# A nanobody against a bacterial cupin barrel

The surface this nanobody covers is a patch of strands and loops, mixing aromatic and charged side chains, on a bacterial cupin 2 conserved barrel domain protein. All structures and binding effects described here are computed, not measured.

Target sequence: MSDSTIIKIDSHHSPKGNDGEKYLASGKNVSMRLWENEQPSDDKEPVSRPYETVGYVISGRAELHSEGQVVVLEPGNSWVVPKGAAHTYKILEGFTAVEATTPPAQVHGREDKQV

Starting nanobody: QVQLVESGGGLVQAGGTLKLSCAASGSLSDDTEYAWYRQAPGKQRELVASIYIGIPPEYADSVKGRFTISKDNAENTLYLRMNSLKPEDTAVYYCKAVNLGGIRGAPYWGQGTQVTVSS

Folding the sequences together gives this model.
Amino acid sequence: MSDSTIIKIDSHHSPKGNDGEKYLASGKNVSMRLWENEQPSDDKEPVSRPYETVGYVISGRAELHSEGQVVVLEPGNSWVVPKGAAHTYKILEGFTAVEATTPPAQVHGREDKQV
Amino acid sequence: QVQLVESGGGLVQAGGTLKLSCAASGSLSDDTEYAWYRQAPGKQRELVASIYIGIPPEYADSVKGRFTISKDNAENTLYLRMNSLKPEDTAVYYCKAVNLGGIRGAPYWGQGTQVTVSS
Repeated sequence: MSDSTIIKIDSHHSPKGNDGEKYLASGKNVSMRLWENEQPSDDKEPVSRPYETVGYVISGRAELHSEGQVVVLEPGNSWVVPKGAAHTYKILEGFTAVEATTPPAQVHGREDKQV
Repeated sequence: QVQLVESGGGLVQAGGTLKLSCAASGSLSDDTEYAWYRQAPGKQRELVASIYIGIPPEYADSVKGRFTISKDNAENTLYLRMNSLKPEDTAVYYCKAVNLGGIRGAPYWGQGTQVTVSS
């Protein structure tokens, strides 16, 4: 029987990462994070993440540069970054978006640990 | 702010063993990828090994089976155990950490530690 406990996370009280990102709800197979009011900046080297990410834009504008392609992300848009794809975001206007990852990106490494 | 400090480098004979350490000061989330890079004189910096919680570590082909990356979460320290060292392993070894939770993924780098393998 899987765990059916309802979990609610309030972003005002969620843990923060080093760059201010907020870690939202996290289940066994998926987790969510919030990028809040990210300011425009120059692009940096592409990054590859060891999880698949889907995102949804709440406000602002950004370019997603991935594998030689560029798309503009605006409010109401959603996107996918496949696991391992090299990508970067160029923020054009203060950018707020939620992102979900699988496997989970949050502090939870206990489920993959060995004794 | 996060600082990374490498130690454990030195001079060793071919076939020898070294263990490099990278102590992280400051707090890094579990959504952080850690890696060792190296740079030999006149060459570009290259990935040696990387580790991210929940997936098997990755290694450069040139070090597979000889090097082992690991992380001690209690001590917030990244390690690289190097066995069967060869002269071509001579390089400055750098510790890298990337907060993958942040939109930019900007890396933190250590100062480097010299490894010299004599024939």

Numbering is sequential along each chain. Residues belong to the nanobody unless marked as the target's. Each mutant is built on and compared with the reference, the best design so far.

## CDR2 and the CDR3 loop

Problem: What follows from I55L in CDR2 with P107I in CDR3?

Solution: The pair is predicted to boost binding and becomes the reference. Ile55 lay against target Pro50, whereas Leu55 meets target Pro103. Pro107 had no lasting partner, but Ile107 rests on target Glu45 and Val47, and Val98 now reaches that valine too. The added nonpolar contact plausibly outweighs lost backbone hydrogen bonds from Ser27 and Gly101.

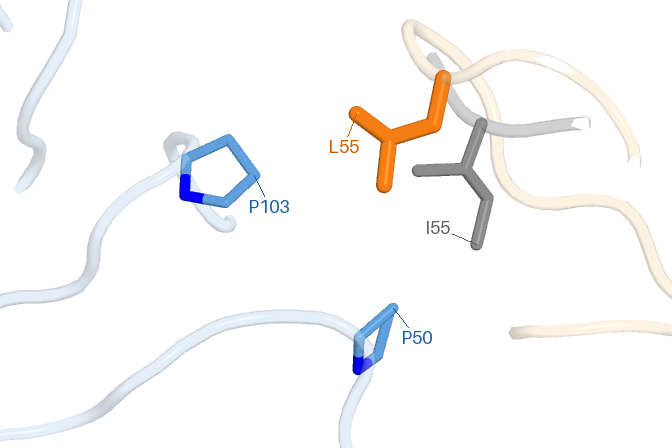
I55L near target Pro50 and Pro103, with the old side chain gray, the new one orange and target residues blue. Each close-up shows one of several predicted models, with close polar atoms joined by dashes; the text goes by what most predictions agree on, which may be fewer bonds.

Problem: How does L55D fare with R104W in CDR3?

Solution: They are predicted to diminish binding sharply, and no reliable complex emerges. Aspartate puts a charge where leucine touched target Pro103. Tryptophan is unlikely to reproduce the hydrogen bonds of Arg104 to target Ser41 and the Asp42 backbone. Either could be responsible.

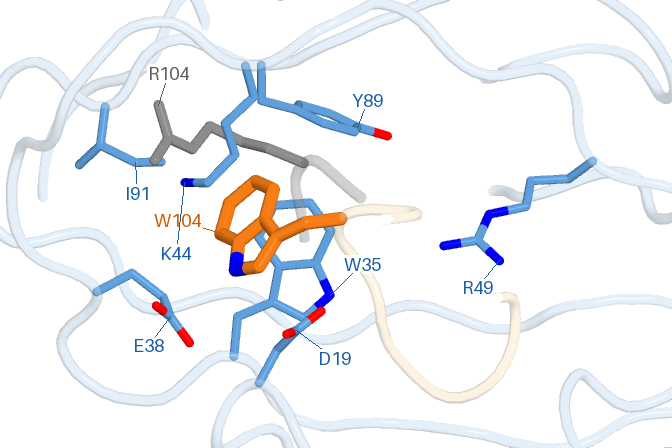
R104W among target Glu38, Lys44 and Tyr89.

Problem: What if the CDR3 glycines gain side chains through G101T, G102R and G105Q?

Solution: This is predicted to diminish binding greatly, leaving the docking uncertain. Gly102 hydrogen-bonded through its backbone to target Arg49, Gly101 grazed target Arg33 and Trp35, and Gly105 lay near target Val47. Glycine permits tight turns and close approaches, which this loop may need.

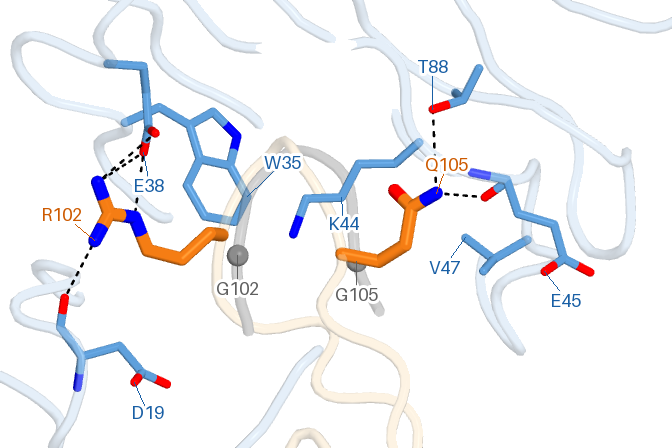
G105Q and G102R near target Trp35, Lys44 and Val47.

Problem: What do I53R in CDR2 and L100W and G105W in CDR3 produce?

Solution: The mutant is predicted to diminish binding. Arg53 gains a hydrogen bond to the backbone of target Ala105, and Trp105 leans on target Lys44 and Val47. But the nanobody settles differently, and Trp100 lacks leucine's backbone hydrogen bonds to target Arg33 and Arg49. The added bulk may displace the loop.

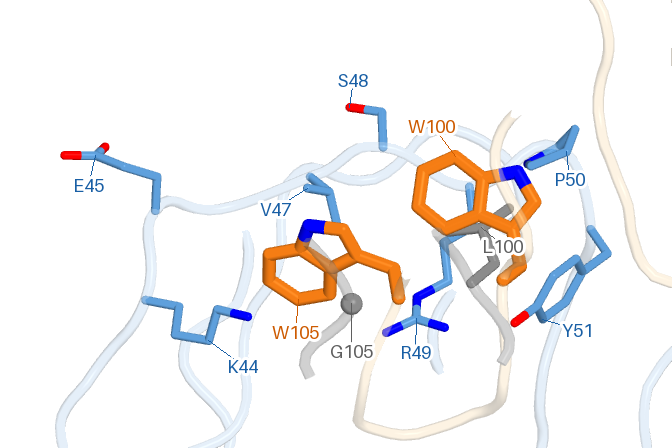
L100W and G105W beside target Val47, Arg49 and Tyr51.

## The CDR1 and CDR2 edge, with CDR3

Problem: How does D30E in CDR1 combine with L55N and G105I?

Solution: Together they are predicted to diminish binding severely, with no dependable placement. Glutamate lengthens a side chain that touched target Val107 and His108, asparagine makes the contact with target Pro103 polar, and isoleucine restricts a flexible CDR3 position. Their effects cannot be separated.

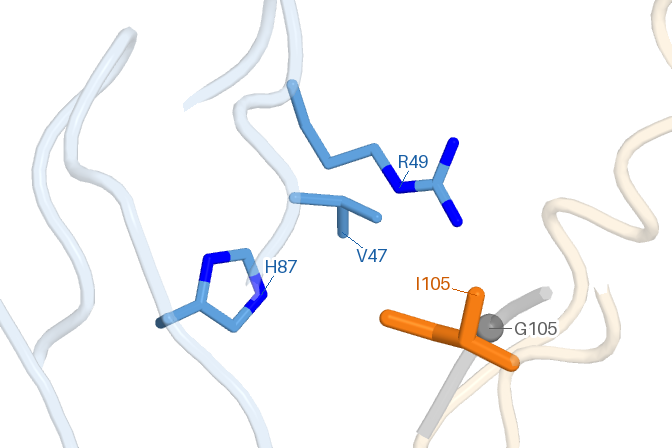
G105I near target Val47, Arg49 and His87.

Problem: What comes of D30T with G54R in CDR2?

Solution: Binding is predicted to stay about the same, so the reference stands. Thr30 trades target Val107 and His108 for Gln106. Arg54 only brushes the target, where glycine made no lasting contact. The charge at position 30 appears dispensable.

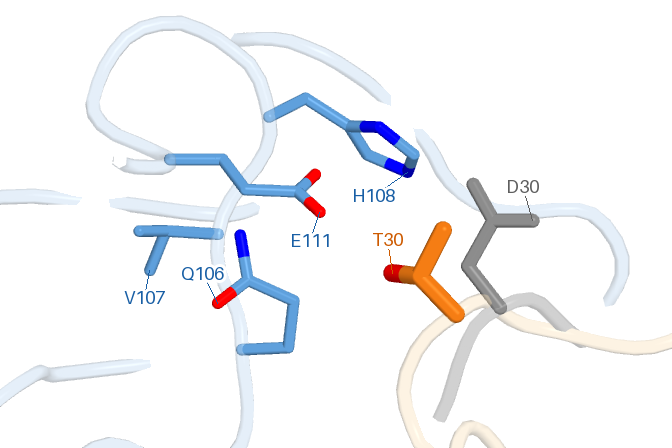
D30T near target Gln106, Val107 and His108.

Problem: What is the effect of I53P, L100F and R104F?

Solution: The combination is predicted to diminish binding. Pro53 gains contact with target Gln106, and Phe100 keeps leucine's backbone hydrogen bonds. Phe104 still lies against target Lys44 and Tyr89 but loses arginine's hydrogen bonds, one possible source of the cost.

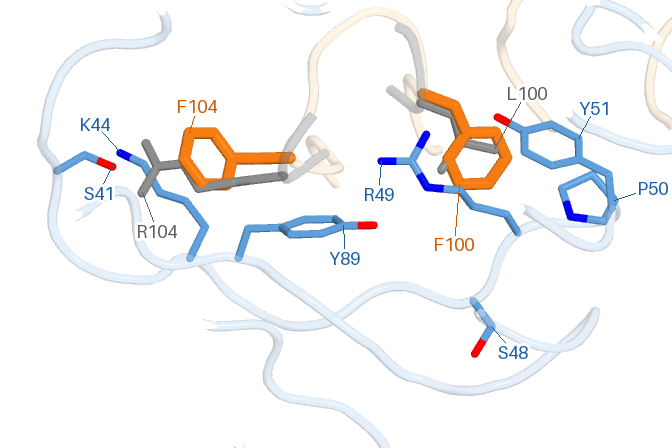
L100F and R104F near target Ser41, Lys44, Arg49 and Tyr89.

Problem: What happens with L55E, G101M and G105E?

Solution: These are predicted to diminish binding steeply, and no credible arrangement remains. Glutamate replaces the nonpolar partner of target Pro103, while two CDR3 glycines acquire long side chains. Poorly matched charge and crowding are both plausible causes.

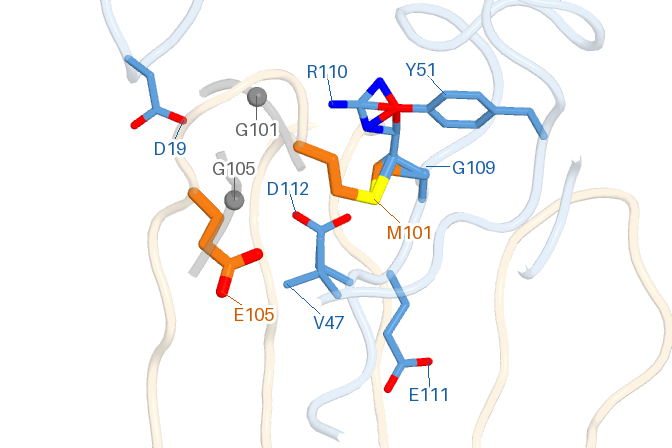
G101M and G105E with target Asp19, Val47 and Tyr51.

## Around target Val47, Pro50 and Gln106

Problem: How do Y52M in CDR2, L100I and I107Y perform?

Solution: They are predicted to diminish binding heavily, without a trustworthy complex. Methionine removes the ring that lay against target Pro50 and Tyr51. The other mutations reshape the aliphatic side chains touching target Val47, so several close fits may be disturbed at once.

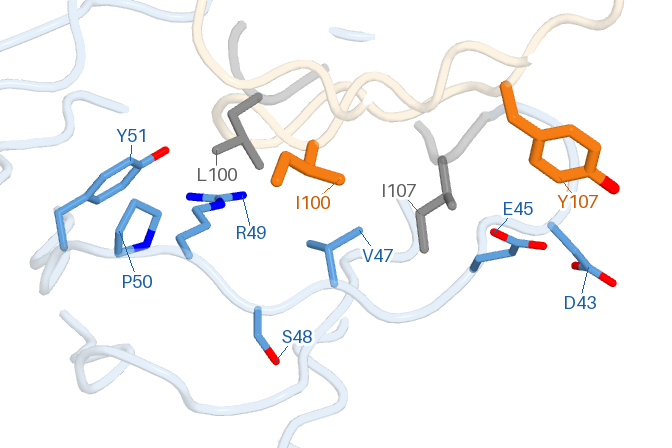
L100I and I107Y around target Glu45, Val47 and Pro50.

Problem: What results from D30G and E33V in CDR1 with I53V?

Solution: The trio is predicted to boost binding, and all three mutations enter the reference. Gly30 only skims target Val107 and His108, which aspartate touched. Val33 keeps glutamate's contact with target Pro50, and Val53 gains one with target Gln106, although Leu100 leaves Pro50. Removing carboxylates near nonpolar surface may lower the cost of shedding water.

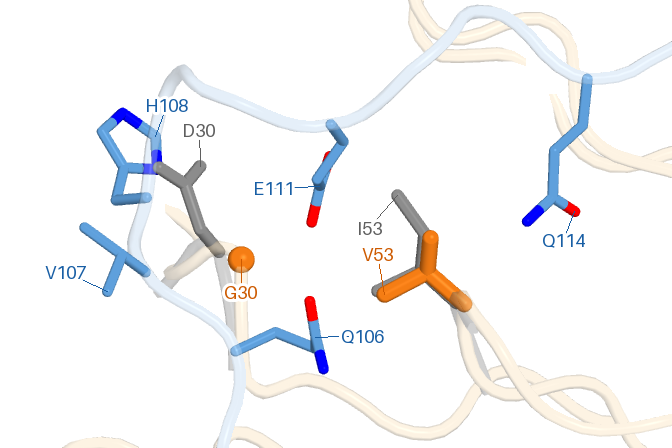
D30G and I53V near target Gln106, Val107 and Glu111.

Problem: Where do S29L in CDR1, V53A and N99G in CDR3 lead?

Solution: They are predicted to diminish binding greatly. Leu29 makes new contacts with target Gly17 and Asn18, and Ala53 still touches target Gln106. However, Gly99 loses asparagine's hydrogen bond to target Asp19, and the backbones of Gly102 and Ile103 release target Arg49. Contacts gained at the edge apparently cannot repay a loosened CDR3.

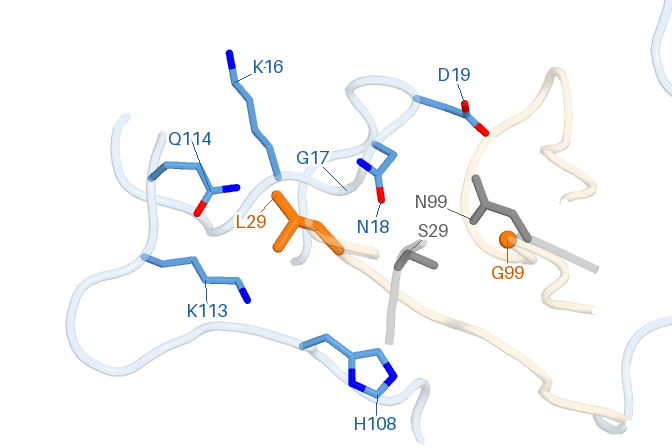
S29L and N99G near target Gly17, Asn18 and Asp19.

## Around target Asn18, Arg33 and Trp35

Problem: What do S27D and L28H in CDR1 do alongside I103L in CDR3?

Solution: Predicted binding is essentially unchanged, and the reference stays. Asp27 and His28 engage target Asn18, which their predecessors only grazed. Leu103 keeps isoleucine's contacts with target Trp35, Glu38, Tyr89 and Phe95, suggesting that either aliphatic shape fits. Asn99 loses its bond to target Asp19, so that bond seems not to be essential.

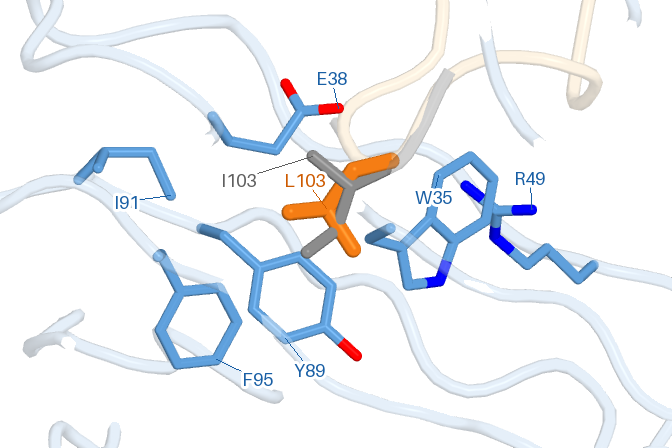
I103L among target Trp35, Glu38, Tyr89 and Phe95.

Problem: How does the nanobody respond to Y52I, V53L and L100I?

Solution: The mutant is predicted to diminish binding drastically, with no convincing docked position. Isoleucine supplies neither the ring Tyr52 set against target Pro50 and Tyr51 nor its hydrogen bond to the target Gln106 backbone. Position 53 also grows, and position 100 branches closer to its backbone, so the cause is ambiguous.

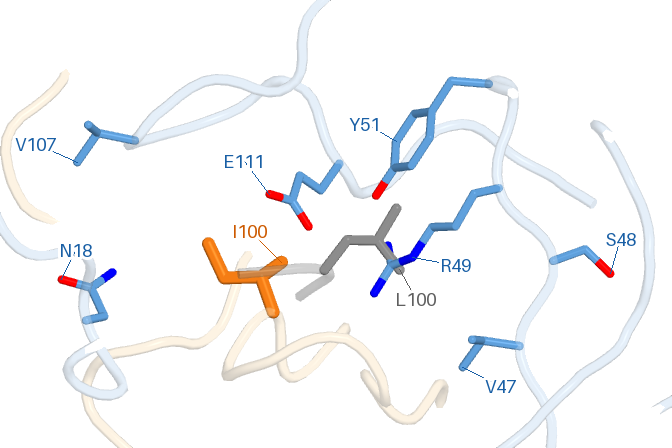
L100I near target Val47, Arg49 and Tyr51.

Problem: What about D31I in CDR1 with G101Y?

Solution: The pair is predicted to diminish binding sharply, and the complex cannot be modelled reliably. Asp31 formed a salt bridge with target Arg33 and a hydrogen bond with target Tyr51, and isoleucine can make neither. Tyr101 probably also crowds the space beside target Arg33 and Trp35.

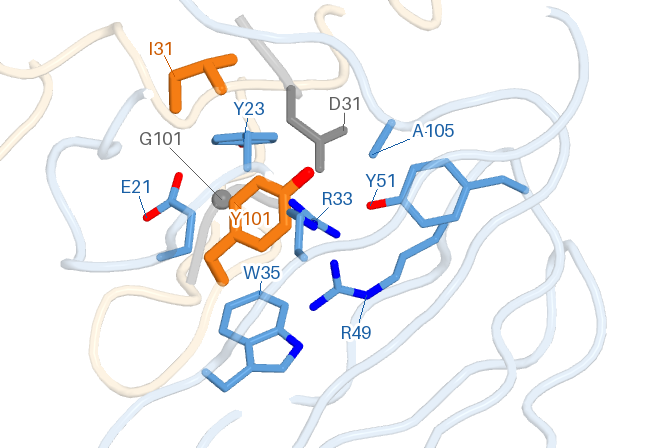
G101Y and D31I, laid onto the earlier design's pose, near target Arg33, Trp35 and Tyr51.

Problem: What does S29N with L100I bring?

Solution: This pairing is predicted to diminish binding. Asn29 adds backbone hydrogen bonds to target Asn18 and His108. Ile100 keeps its backbone bond to target Arg49 but loses the one to target Arg33, while Gly102 and Ile103 let go of Arg49. Branching next to the backbone may distort CDR3, consistent with the other L100I mutants, though none isolates it.

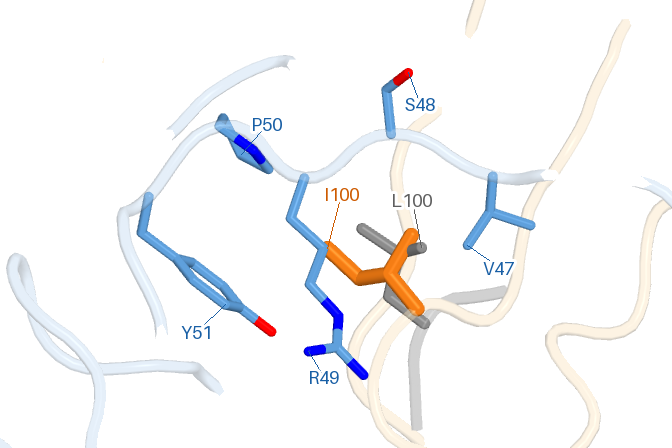
L100I beside target Arg49, Pro50 and Tyr51.

Problem: What is expected from D31N, V98I and I103R?

Solution: They are predicted to diminish binding severely, leaving the placement in doubt. Asparagine lacks the charge that paired with target Arg33, and Ile98 adds bulk at target Val47. Arg103 brings a charge to a largely aromatic site, which nearby target Glu38 may be unable to offset.

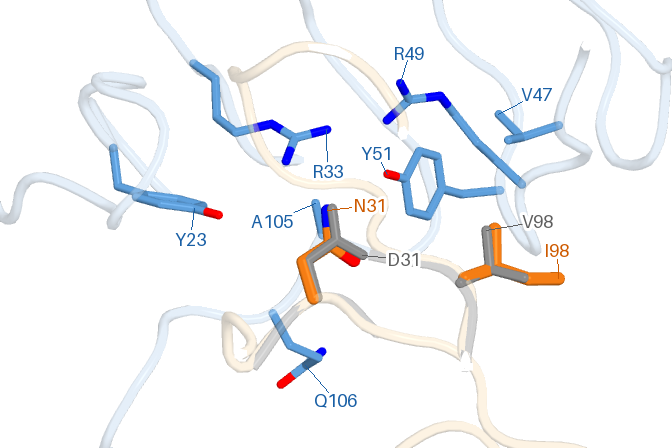
D31N and V98I, laid onto the earlier design's pose, near target Arg33, Val47 and Tyr51.

## Beside target Thr88 and Tyr89

Problem: How does P57I in CDR2 fare with R104N and A106I in CDR3?

Solution: The set is predicted to boost binding and becomes the reference. Asn104 stays against target Lys44 and Tyr89, exchanging arginine's hydrogen bonds for ones to target Thr88 and the Tyr89 backbone. A short, neutral amide may suit this strand while avoiding repulsion from the lysine. Ile57 and Ile106 make little or no contact, though they could act indirectly, and Tyr52 and Val53 leave target Gln106.

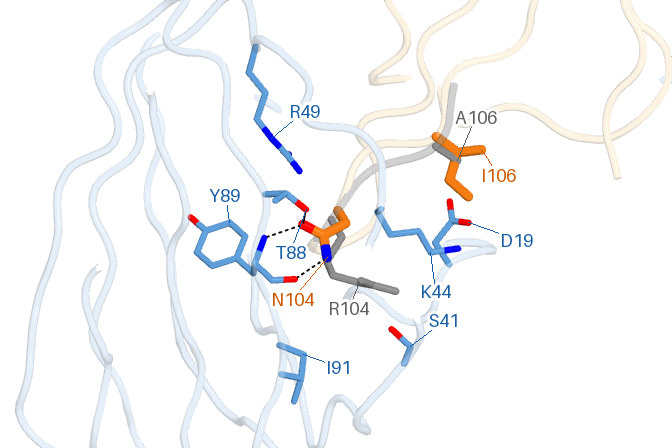
R104N and A106I with target Asp19, Lys44, Thr88 and Tyr89.

Problem: What follows from Y52F, N104W and I107H?

Solution: They are predicted to diminish binding greatly, with no reliable complex. Phe52 keeps the ring but drops the hydroxyl. Trp104 replaces the amide bonded to target Thr88 and Tyr89, and His107 puts a polar ring where isoleucine met target Val47. Any of them could contribute.

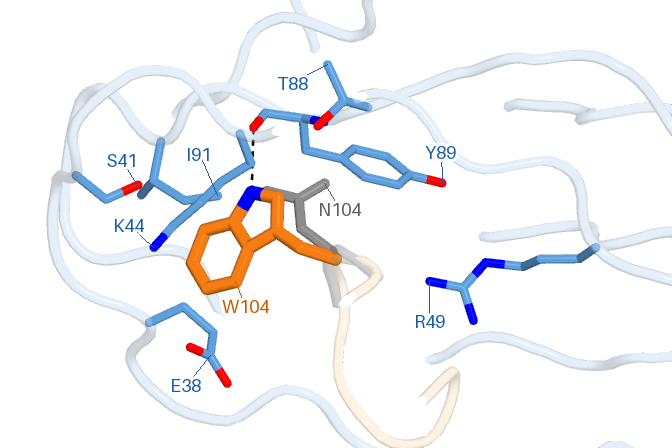
N104W near target Lys44, Thr88 and Tyr89.

## What the target wants

The best design carries D30G, E33V, I53V, I55L, P57I, R104N, A106I and P107I. Its interface is modelled with confidence, and it is predicted to bind far better than the start.

Final nanobody: QVQLVESGGGLVQAGGTLKLSCAASGSLSGDTVYAWYRQAPGKQRELVASIYVGLPIEYADSVKGRFTISKDNAENTLYLRMNSLKPEDTAVYYCKAVNLGGINGIIYWGQGTQVTVSS

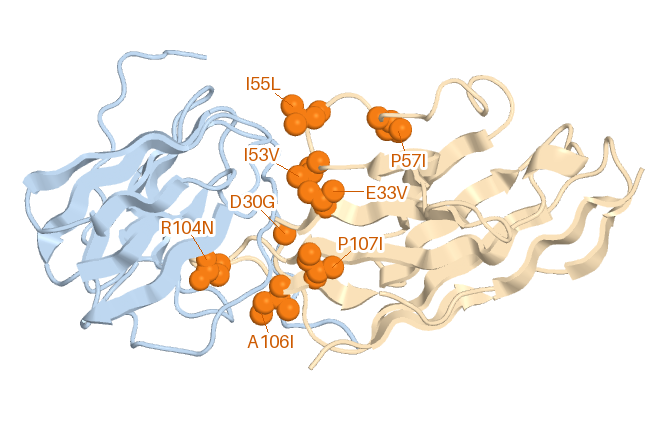
The final complex, with the target pale blue, the nanobody pale orange and side chains that differ from the start as orange spheres.

Because mutations came in groups, preferences at single positions are inferences. The predictions favor a CDR3 whose backbone, from positions 100 to 103, hydrogen-bonds to target Arg33 and Arg49, with leucine at 100 and glycines at 101, 102 and 105. They favor isoleucine or leucine at 103 against target Trp35, Tyr89 and Phe95, and asparagine at 104 beside target Thr88.

Around that loop, they favor Asp31 paired with target Arg33 and Tyr51, nonpolar Val98 and Ile107 on target Val47, and Val33, Tyr52 and Leu55 around target Pro50. Positions 27, 28, 30 and 54 appear more tolerant.

The predictions argue against filling the CDR3 glycines, replacing Asp31, Tyr52 or Leu100, making position 55 polar, or placing rings at 104 or 107. They also disfavor gaining contacts at the edge at the expense of the CDR3 backbone hydrogen bonds.